# Side-chain choices for a minibinder against the KIN-14K CH domain

The target is the calponin-homology (CH) domain of Arabidopsis thaliana kinesin-like protein KIN-14K: KQGHQSLVEWLNETLPYLNLPWEASEEELRACLVDGTVLCNLLNQLSPGSMRMGGSFEPGCVNIERFLAAMDEMTLPRFEVSDLEQGDMIRVIQSLKALKASFS

The starting design is a 73-residue minibinder: SELEEIEEAERELRRSFDRIVENYLDSLAEIRRRFGGSPRGRRELARLVADFRAEEREYIRRRDELRRRRARQ

Predicted starting complex, target first:
């Protein structure tokens, strides 16, 4: 849990509009990510044009599934939509750390 | 107590899976470095990915068992 502060820093650098506190809790991360638009925005920022945005008009699970499909294609660790919805953040954080490492 | 035992098992499961993920990412980078997109690289990657997906399924299975134990408390 305490080891995700570099992930928060990376999120804020990649998407400055997030402005997450550097001590953001797992729940603050979950709340930020749960509608899926941040996850899709991350991919578009890291690999422009790689993903068609569903936008905030779609259900959060659709946006999250698009992110997960991209993670599968990149052979990166994934999580389940239910993990994010239920606050089981272990795999979510690992997935994002792996994404960070892949583009570092 | 039973709750303490469950919590310790959860921590061990987390640490074990963290190591599996780290090893997977290291292996992925090594395959790409040594073989790139060559036919051998693609074969090595396919095997690595299949093994990792099996580890993911095992992690989920163990996590769900611990959740069931916790729910019985």
């Amino acid at each position: 849990k305490q080891g995700h502060q570099s992930l928060v820093e990376w999120l804020n650098e990649t998407l400055p509009y997030l402005n997450l506190p550097w001590e953001a809790s797992e729940e603050e991360l979950r709340a930020c990510l749960v509608d899926g638009t941040v996850l899709c925005n991350l991919l578009n920022q890291l690999s422009p044009g790689s993903m068609r945005m569903g936008g905030s008009f779609e259900p959060g699970c659709v946006n999250i599934e698009r992110f997960l499909a991209a993670m599968d294609e990149m052979t990166l660790p994934r999580f389940e939509v239910s993990d994010l919805e239920q606050g089981d953040m272990i795999r979510v954080i690992q997935s994002l750390k792996a994404l960070k490492a892949s583009f570092s | 107590s039973e709750l303490e035992e469950i919590e310790e098992a959860e921590r061990e499961l987390r640490r074990s899976f963290d190591r599996i993920v780290e090893n997977y990412l290291d292996s992925l980078a090594e395959i790409r470095r040594r073989f790139g997109g060559s036919p051998r690289g693609r074969r090595e990657l396919a095997r690595l990915v299949a093994d990792f997906r099996a580890e993911e399924r095992e992690y989920i299975r163990r996590r769900d068992e611990l959740r069931r134990r916790r729910a019985r408390q």

The site combines a target loop, T75 to R78, with a helical face carrying I90, R91, Q94 and A98, plus the acidic residues D72, D83 and D88. Binder helix 1 runs along the helical face to the loop, while helix 2 spans the loop, R91 and the acids.

All structures and binding effects here are predicted by computation, and none is measured at the bench. Each mutant is made from the best design so far, called the reference, and compared with it.

## Helix 2 and the periphery

I60H, in helix 2, is computed to be strongly unfavorable. I60 rests against target R91, and with histidine there the binder has no reliable placement. A polar ring may be a poor substitute for an aliphatic group beside the arginine's hydrocarbon stem.

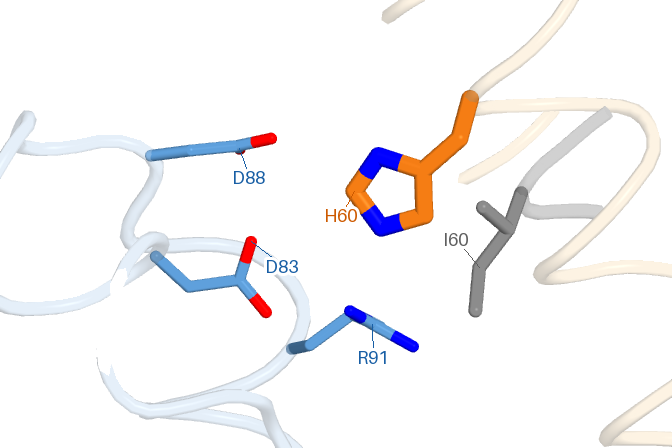
I60H is shown with target D83, D88 and R91, with the old side chain gray, the new one orange and target residues blue. The close-ups each come from a single predicted structure, whose polar contacts are dashed; some don't hold up in repeat predictions, and the text doesn't count them.

R72A, at the end of helix 2, is computed to be neutral. Neither side chain holds a lasting contact with the target, which probably explains the indifference. The reference keeps R72.

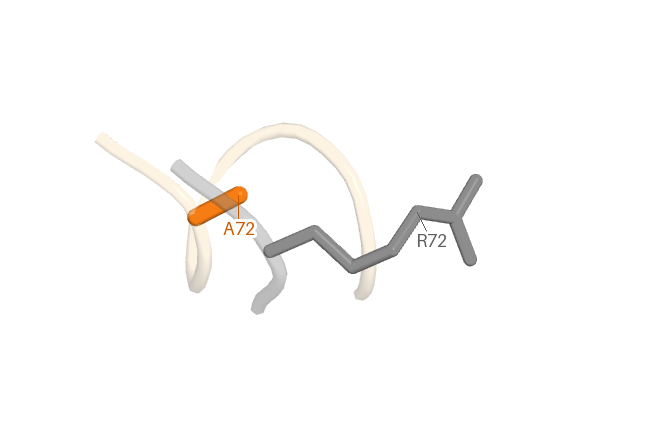
R72A is shown with no target residue near enough to draw.

The triple swap L45N/E56D/R67Y in helix 2 is computed to be highly unfavorable. In the reference, L45 grazes target T75, E56 lightly touches target P77, R78 and R91, and R67 forms a salt bridge with target D88. The mutant cannot be placed with confidence. Losing the charge at 67, shortening the acid at 56 and making 45 polar could each contribute.

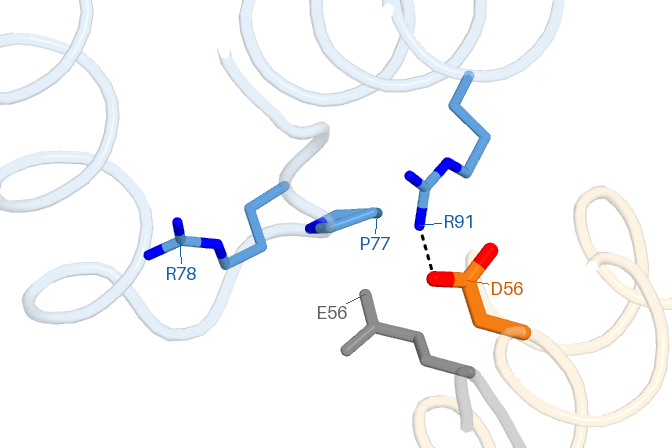
E56D is shown with target P77, R78 and R91.

For E5R, near the start of helix 1, the computed effect is negligible. Neither residue engages the target steadily, so even a charge reversal seems to be tolerated here. The swap is not kept.

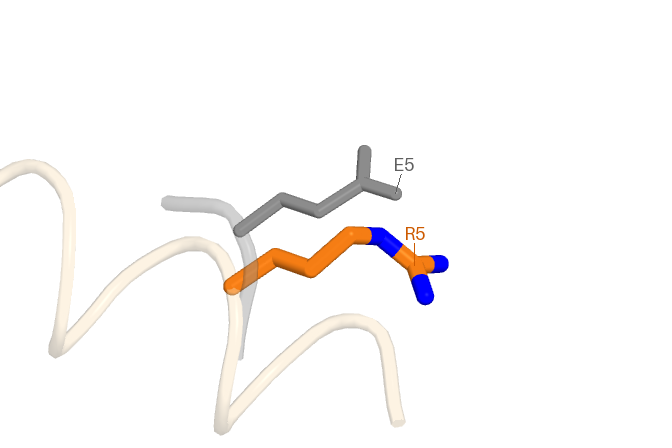
E5R is shown with no target residue within drawing range.

## Helix 1 along the helical face and loop

R32K also comes out neutral in the computation and is left behind. R32 only brushes target M74 and T75, and lysine keeps the charge but makes no stable contact. The salt bridge from binder R14 to target E26 disappears too, with no evident net cost.

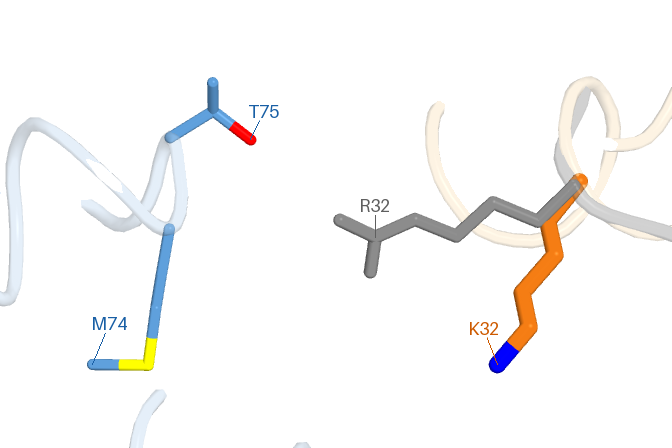
R32K is shown with target M74 and T75.

L25W is computed to be very unfavorable. L25 sits against target A98, whereas the tryptophan mutant finds no dependable binding arrangement. Alanine lets a neighboring helix approach closely, so there may be too little room for an indole.

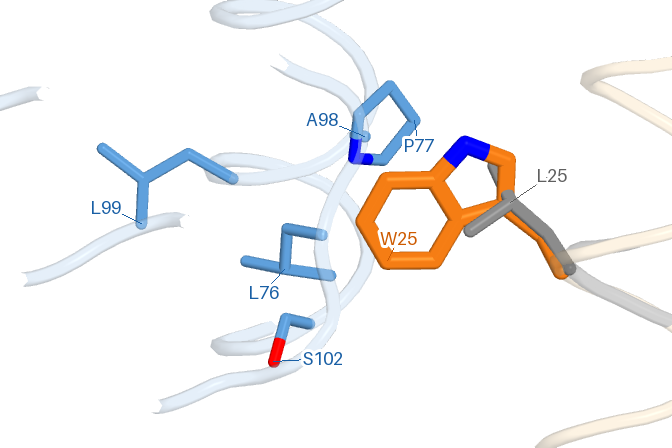
L25W is laid onto the earlier design's pose, with target L76, P77, A98, L99 and S102.

With F17S, the computed result is unfavorable. F17 makes only glancing contact with target R91, yet serine leaves the binder's position uncertain. The ring may cover surface or support the binder's helices more than that light contact suggests.

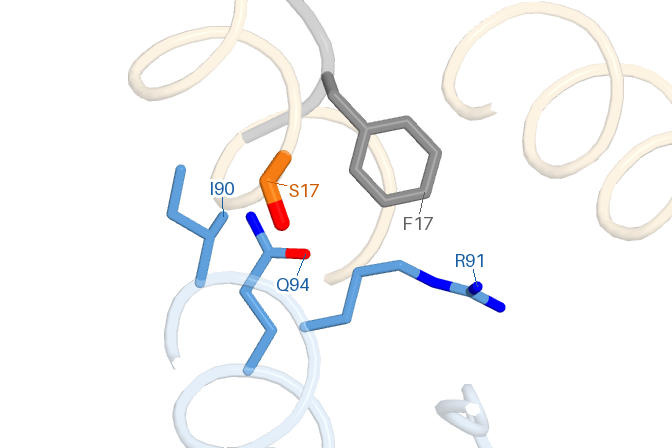
F17S is overlaid on the earlier design's pose, with target I90, R91 and Q94.

R14L is computed to be unfavorable. R14 pairs with target E26 and leans on target I90, and leucine retains only the I90 contact. The missing salt bridge is an obvious suspect, but R32K loses it without penalty, so leucine's branched shape could also be responsible.

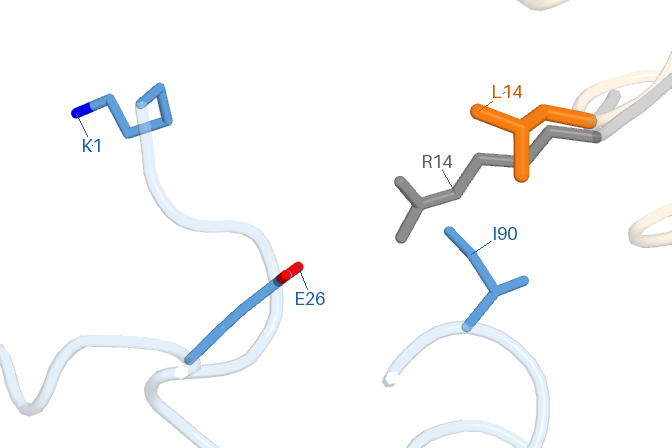
R14L is shown with target K1, E26 and I90.

D18E is computed to be strongly favorable and becomes the reference. D18 hydrogen-bonds to target Q94, while E18 lies against that residue instead. The charge is unchanged, so the extra methylene presumably gives a better reach and fit, although the contacts alone do not explain so large a gain.

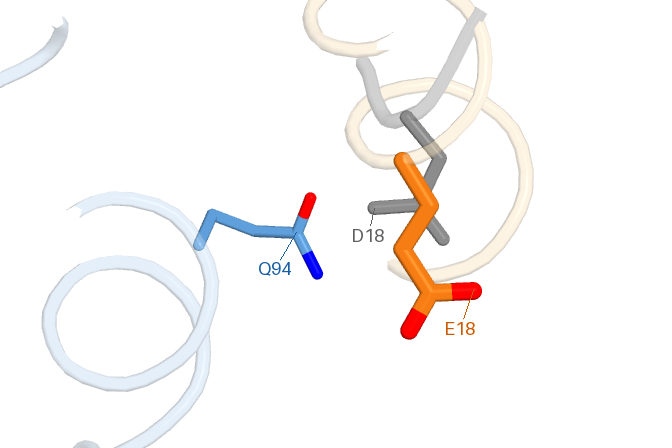
D18E is shown with target Q94.

On that background, L25M is computed to be favorable and is carried forward. L25 now touches target P77 and A98, and methionine keeps both while adding target L76. Its flexible, unbranched chain seems to suit a space that tryptophan does not. The gain comes even though binder R53 loses its salt bridge with target D72.

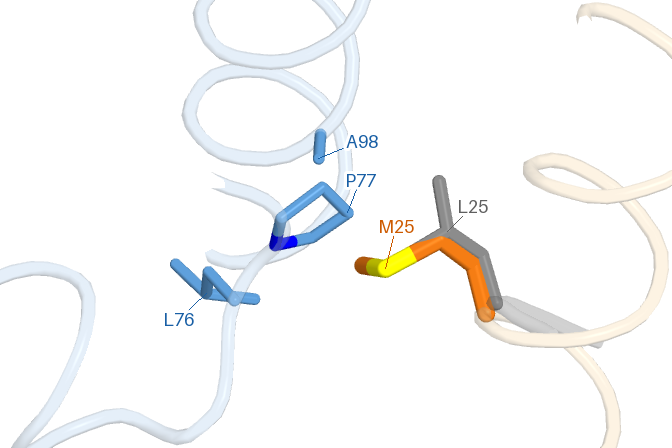
L25M is shown with target L76, P77 and A98.

## Both helices around target P77, R91 and Q94

Y24R/R53K/R67E is computed to be strongly unfavorable. In helix 1, arginine keeps Y24's contact with target P77 but loses its hydrogen bond to the target T75 backbone. In helix 2, K53 gives up a faint contact with target D72, and E67 loses the salt bridge to target D88, whose charge it now shares.

The binder also shifts: F17 and E18 move from target Q94 to I90, and M25 moves from target L76 to Q94. With so much changing together, no single swap can take the blame.

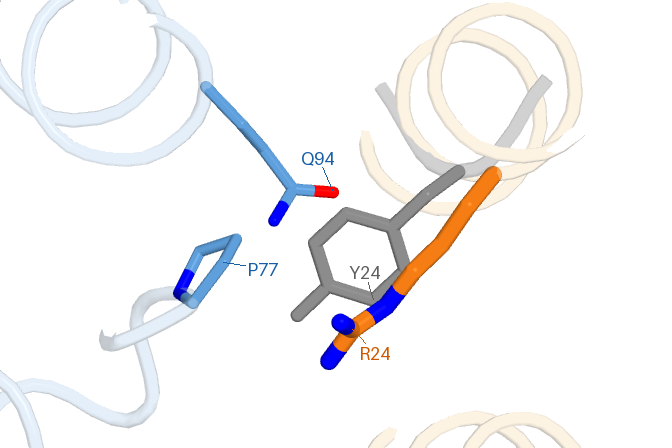
Y24R is shown with target P77 and Q94, with the old binder laid onto the new pose.

The computation finds E56Q, in helix 2, neither favorable nor unfavorable. E56 forms a salt bridge with target R91 in this reference, and glutamine instead hydrogen-bonds to the target R78 backbone. Binder Y59 and R67 gain hydrogen bonds to target D88 and Q86, respectively, and binder I60 settles against target R91. These gains may offset the lost ion pair. The reference keeps E56.

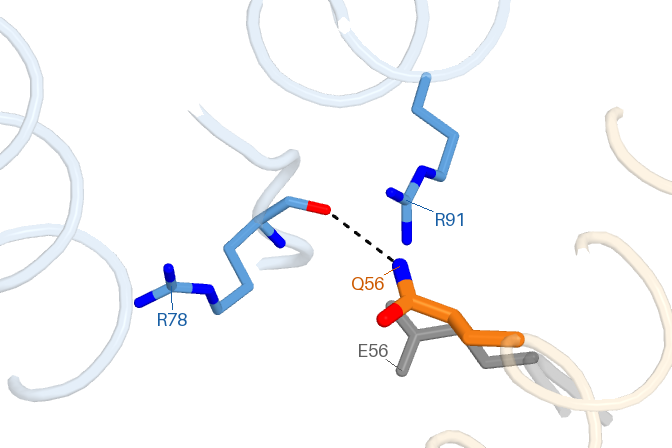
E56Q is shown with target R78 and R91.

Taken together, I20A/M25L/R67A is computed to be unfavorable. Position 20 in helix 1 has no regular target contact either way, L25 drops target L76, and A67 cannot pair with target D88. At target R91, binder I60 gains a contact while binder E56 loses its salt bridge. Undoing L25M probably accounts for some of the decline, but the other swaps may add to it.

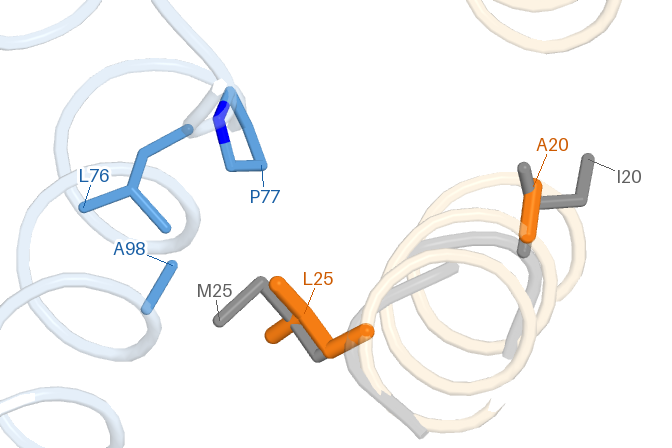
M25L and I20A are shown with target L76, P77 and A98.

F17D, back in helix 1, is computed to be highly unfavorable. By now F17 lies against both R91 and Q94 of the target, and aspartate yields no trustworthy complex. An acid might seem a natural partner for the arginine, but this result and F17S both suggest that the position needs a broad packing surface.

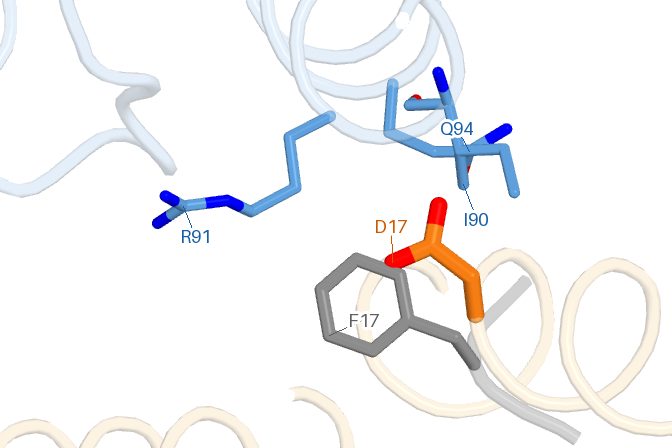
F17D is superposed on the earlier design's pose, with target I90, R91 and Q94.

For Y24S, the computed outcome is strongly unfavorable. Y24 sets its ring against target P77 and hydrogen-bonds to the target T75 backbone, while the serine mutant has no well-defined placement. Serine keeps a hydroxyl but is probably too short to do either job.

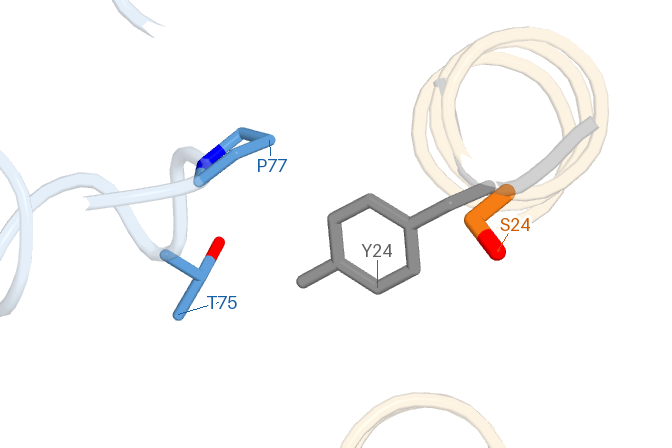
Y24S is laid onto the earlier design's pose, with target T75 and P77.

E18Q is computed to be neutral, so E18 stays. Both residues rest on target Q94. Since the amide does about as well as the acid of equal length, the benefit of D18E likely comes from reach, with charge mattering little.

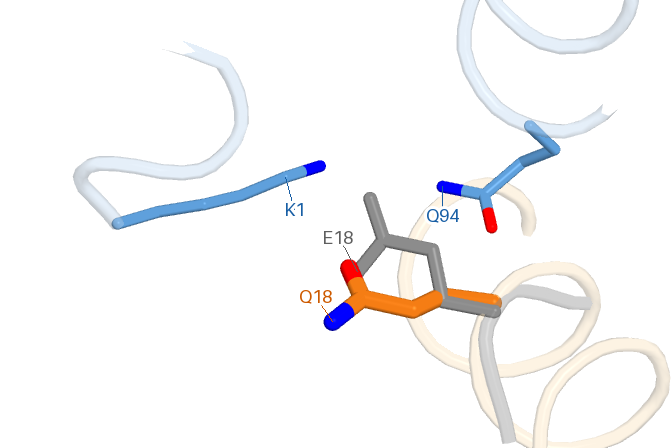
E18Q is shown with target K1 and Q94.

F52V, in helix 2, is computed to be very unfavorable. F52 presses on target P77, and valine makes no lasting target contact. Binder E56 also loses its salt bridge with target R91. New contacts from binder L45, R53 and Y59 to target T75, D72 and D88, respectively, do not compensate. Aromatic rings pack well against proline, which may be why this one matters so much.

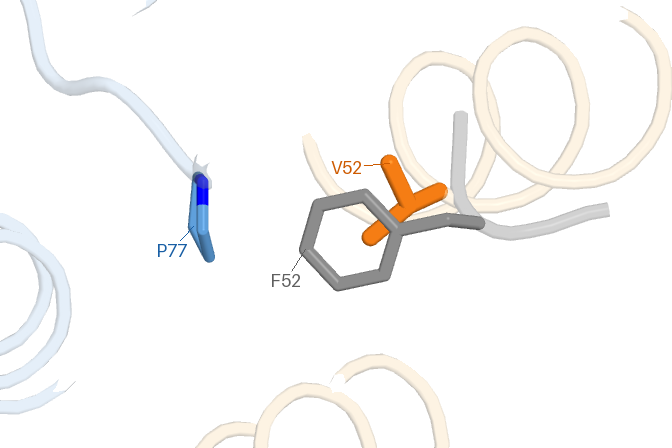
F52V is shown with target P77.

In helix 1, M25Y is computed to be strongly unfavorable. M25 nestles among target L76, P77 and A98, whereas tyrosine leaves the binding mode unresolved. As with tryptophan, a rigid ring is probably too bulky for this space.

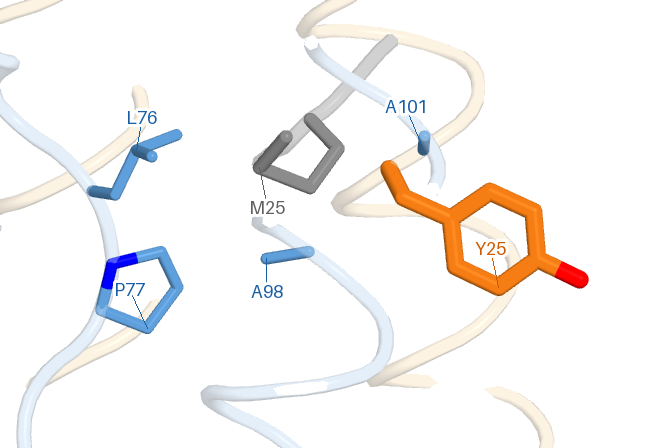
M25Y is overlaid on the earlier design's pose, with target L76, P77, A98 and A101.

R14A/F17Y/N23D, all in helix 1, is computed to be favorable and becomes the reference. A14 still touches target I90 but has no salt bridge to target E26. Y17 preserves the ring's contacts with target R91 and Q94, and position 23 has no steady target contact before or after. The contacts do not explain the gain, and no swap can be credited alone. The result does suggest that the E26 bridge is dispensable in this background.

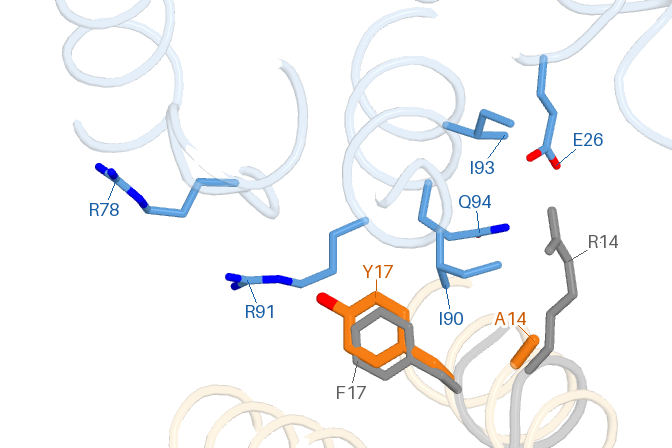
F17Y and R14A are shown with target E26, R78, I90, R91, I93 and Q94.

## The interface as a whole

The best design carries R14A/F17Y/D18E/N23D/L25M. It is computed to be far more favorable than the start, and its interface is predicted with confidence.

Its sequence is: SELEEIEEAERELARSYERIVEDYMDSLAEIRRRFGGSPRGRRELARLVADFRAEEREYIRRRDELRRRRARQ

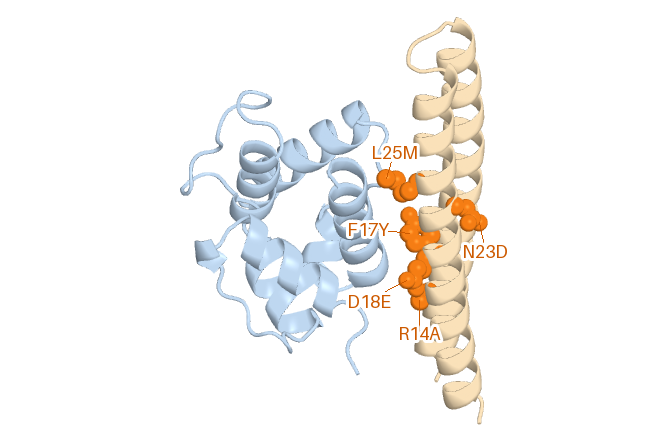
The whole final complex is shown with the target pale blue, the binder pale orange and side chains that differ from the start as orange spheres.

At the target loop, the predictions favor aromatic rings at binder positions 24 and 52 against P77, with Y24 also hydrogen-bonding to the target T75 backbone. Binder position 25 does best with a flexible methionine reaching target L76, P77 and A98.

Along the helical face, they favor an aromatic residue at binder position 17 over target R91 and Q94, and glutamate or glutamine at 18 to lie against Q94. Alanine at 14 suffices beside target I90, at least together with Y17 and D23.

On helix 2, the favored design keeps E56, Y59 and I60 around target R91, with R63 paired to target D83 and D88 and R67 paired to D88. Every mutant lacking R67 is computed to be unfavorable, though each has other swaps too. Binder positions 5, 32 and 72 tolerate the swaps tried but gain nothing from them.

The predictions argue against small residues at binder positions 17, 24 and 52, bulky rings at 25, the shorter aspartate at 18, leucine at 14 and histidine at 60.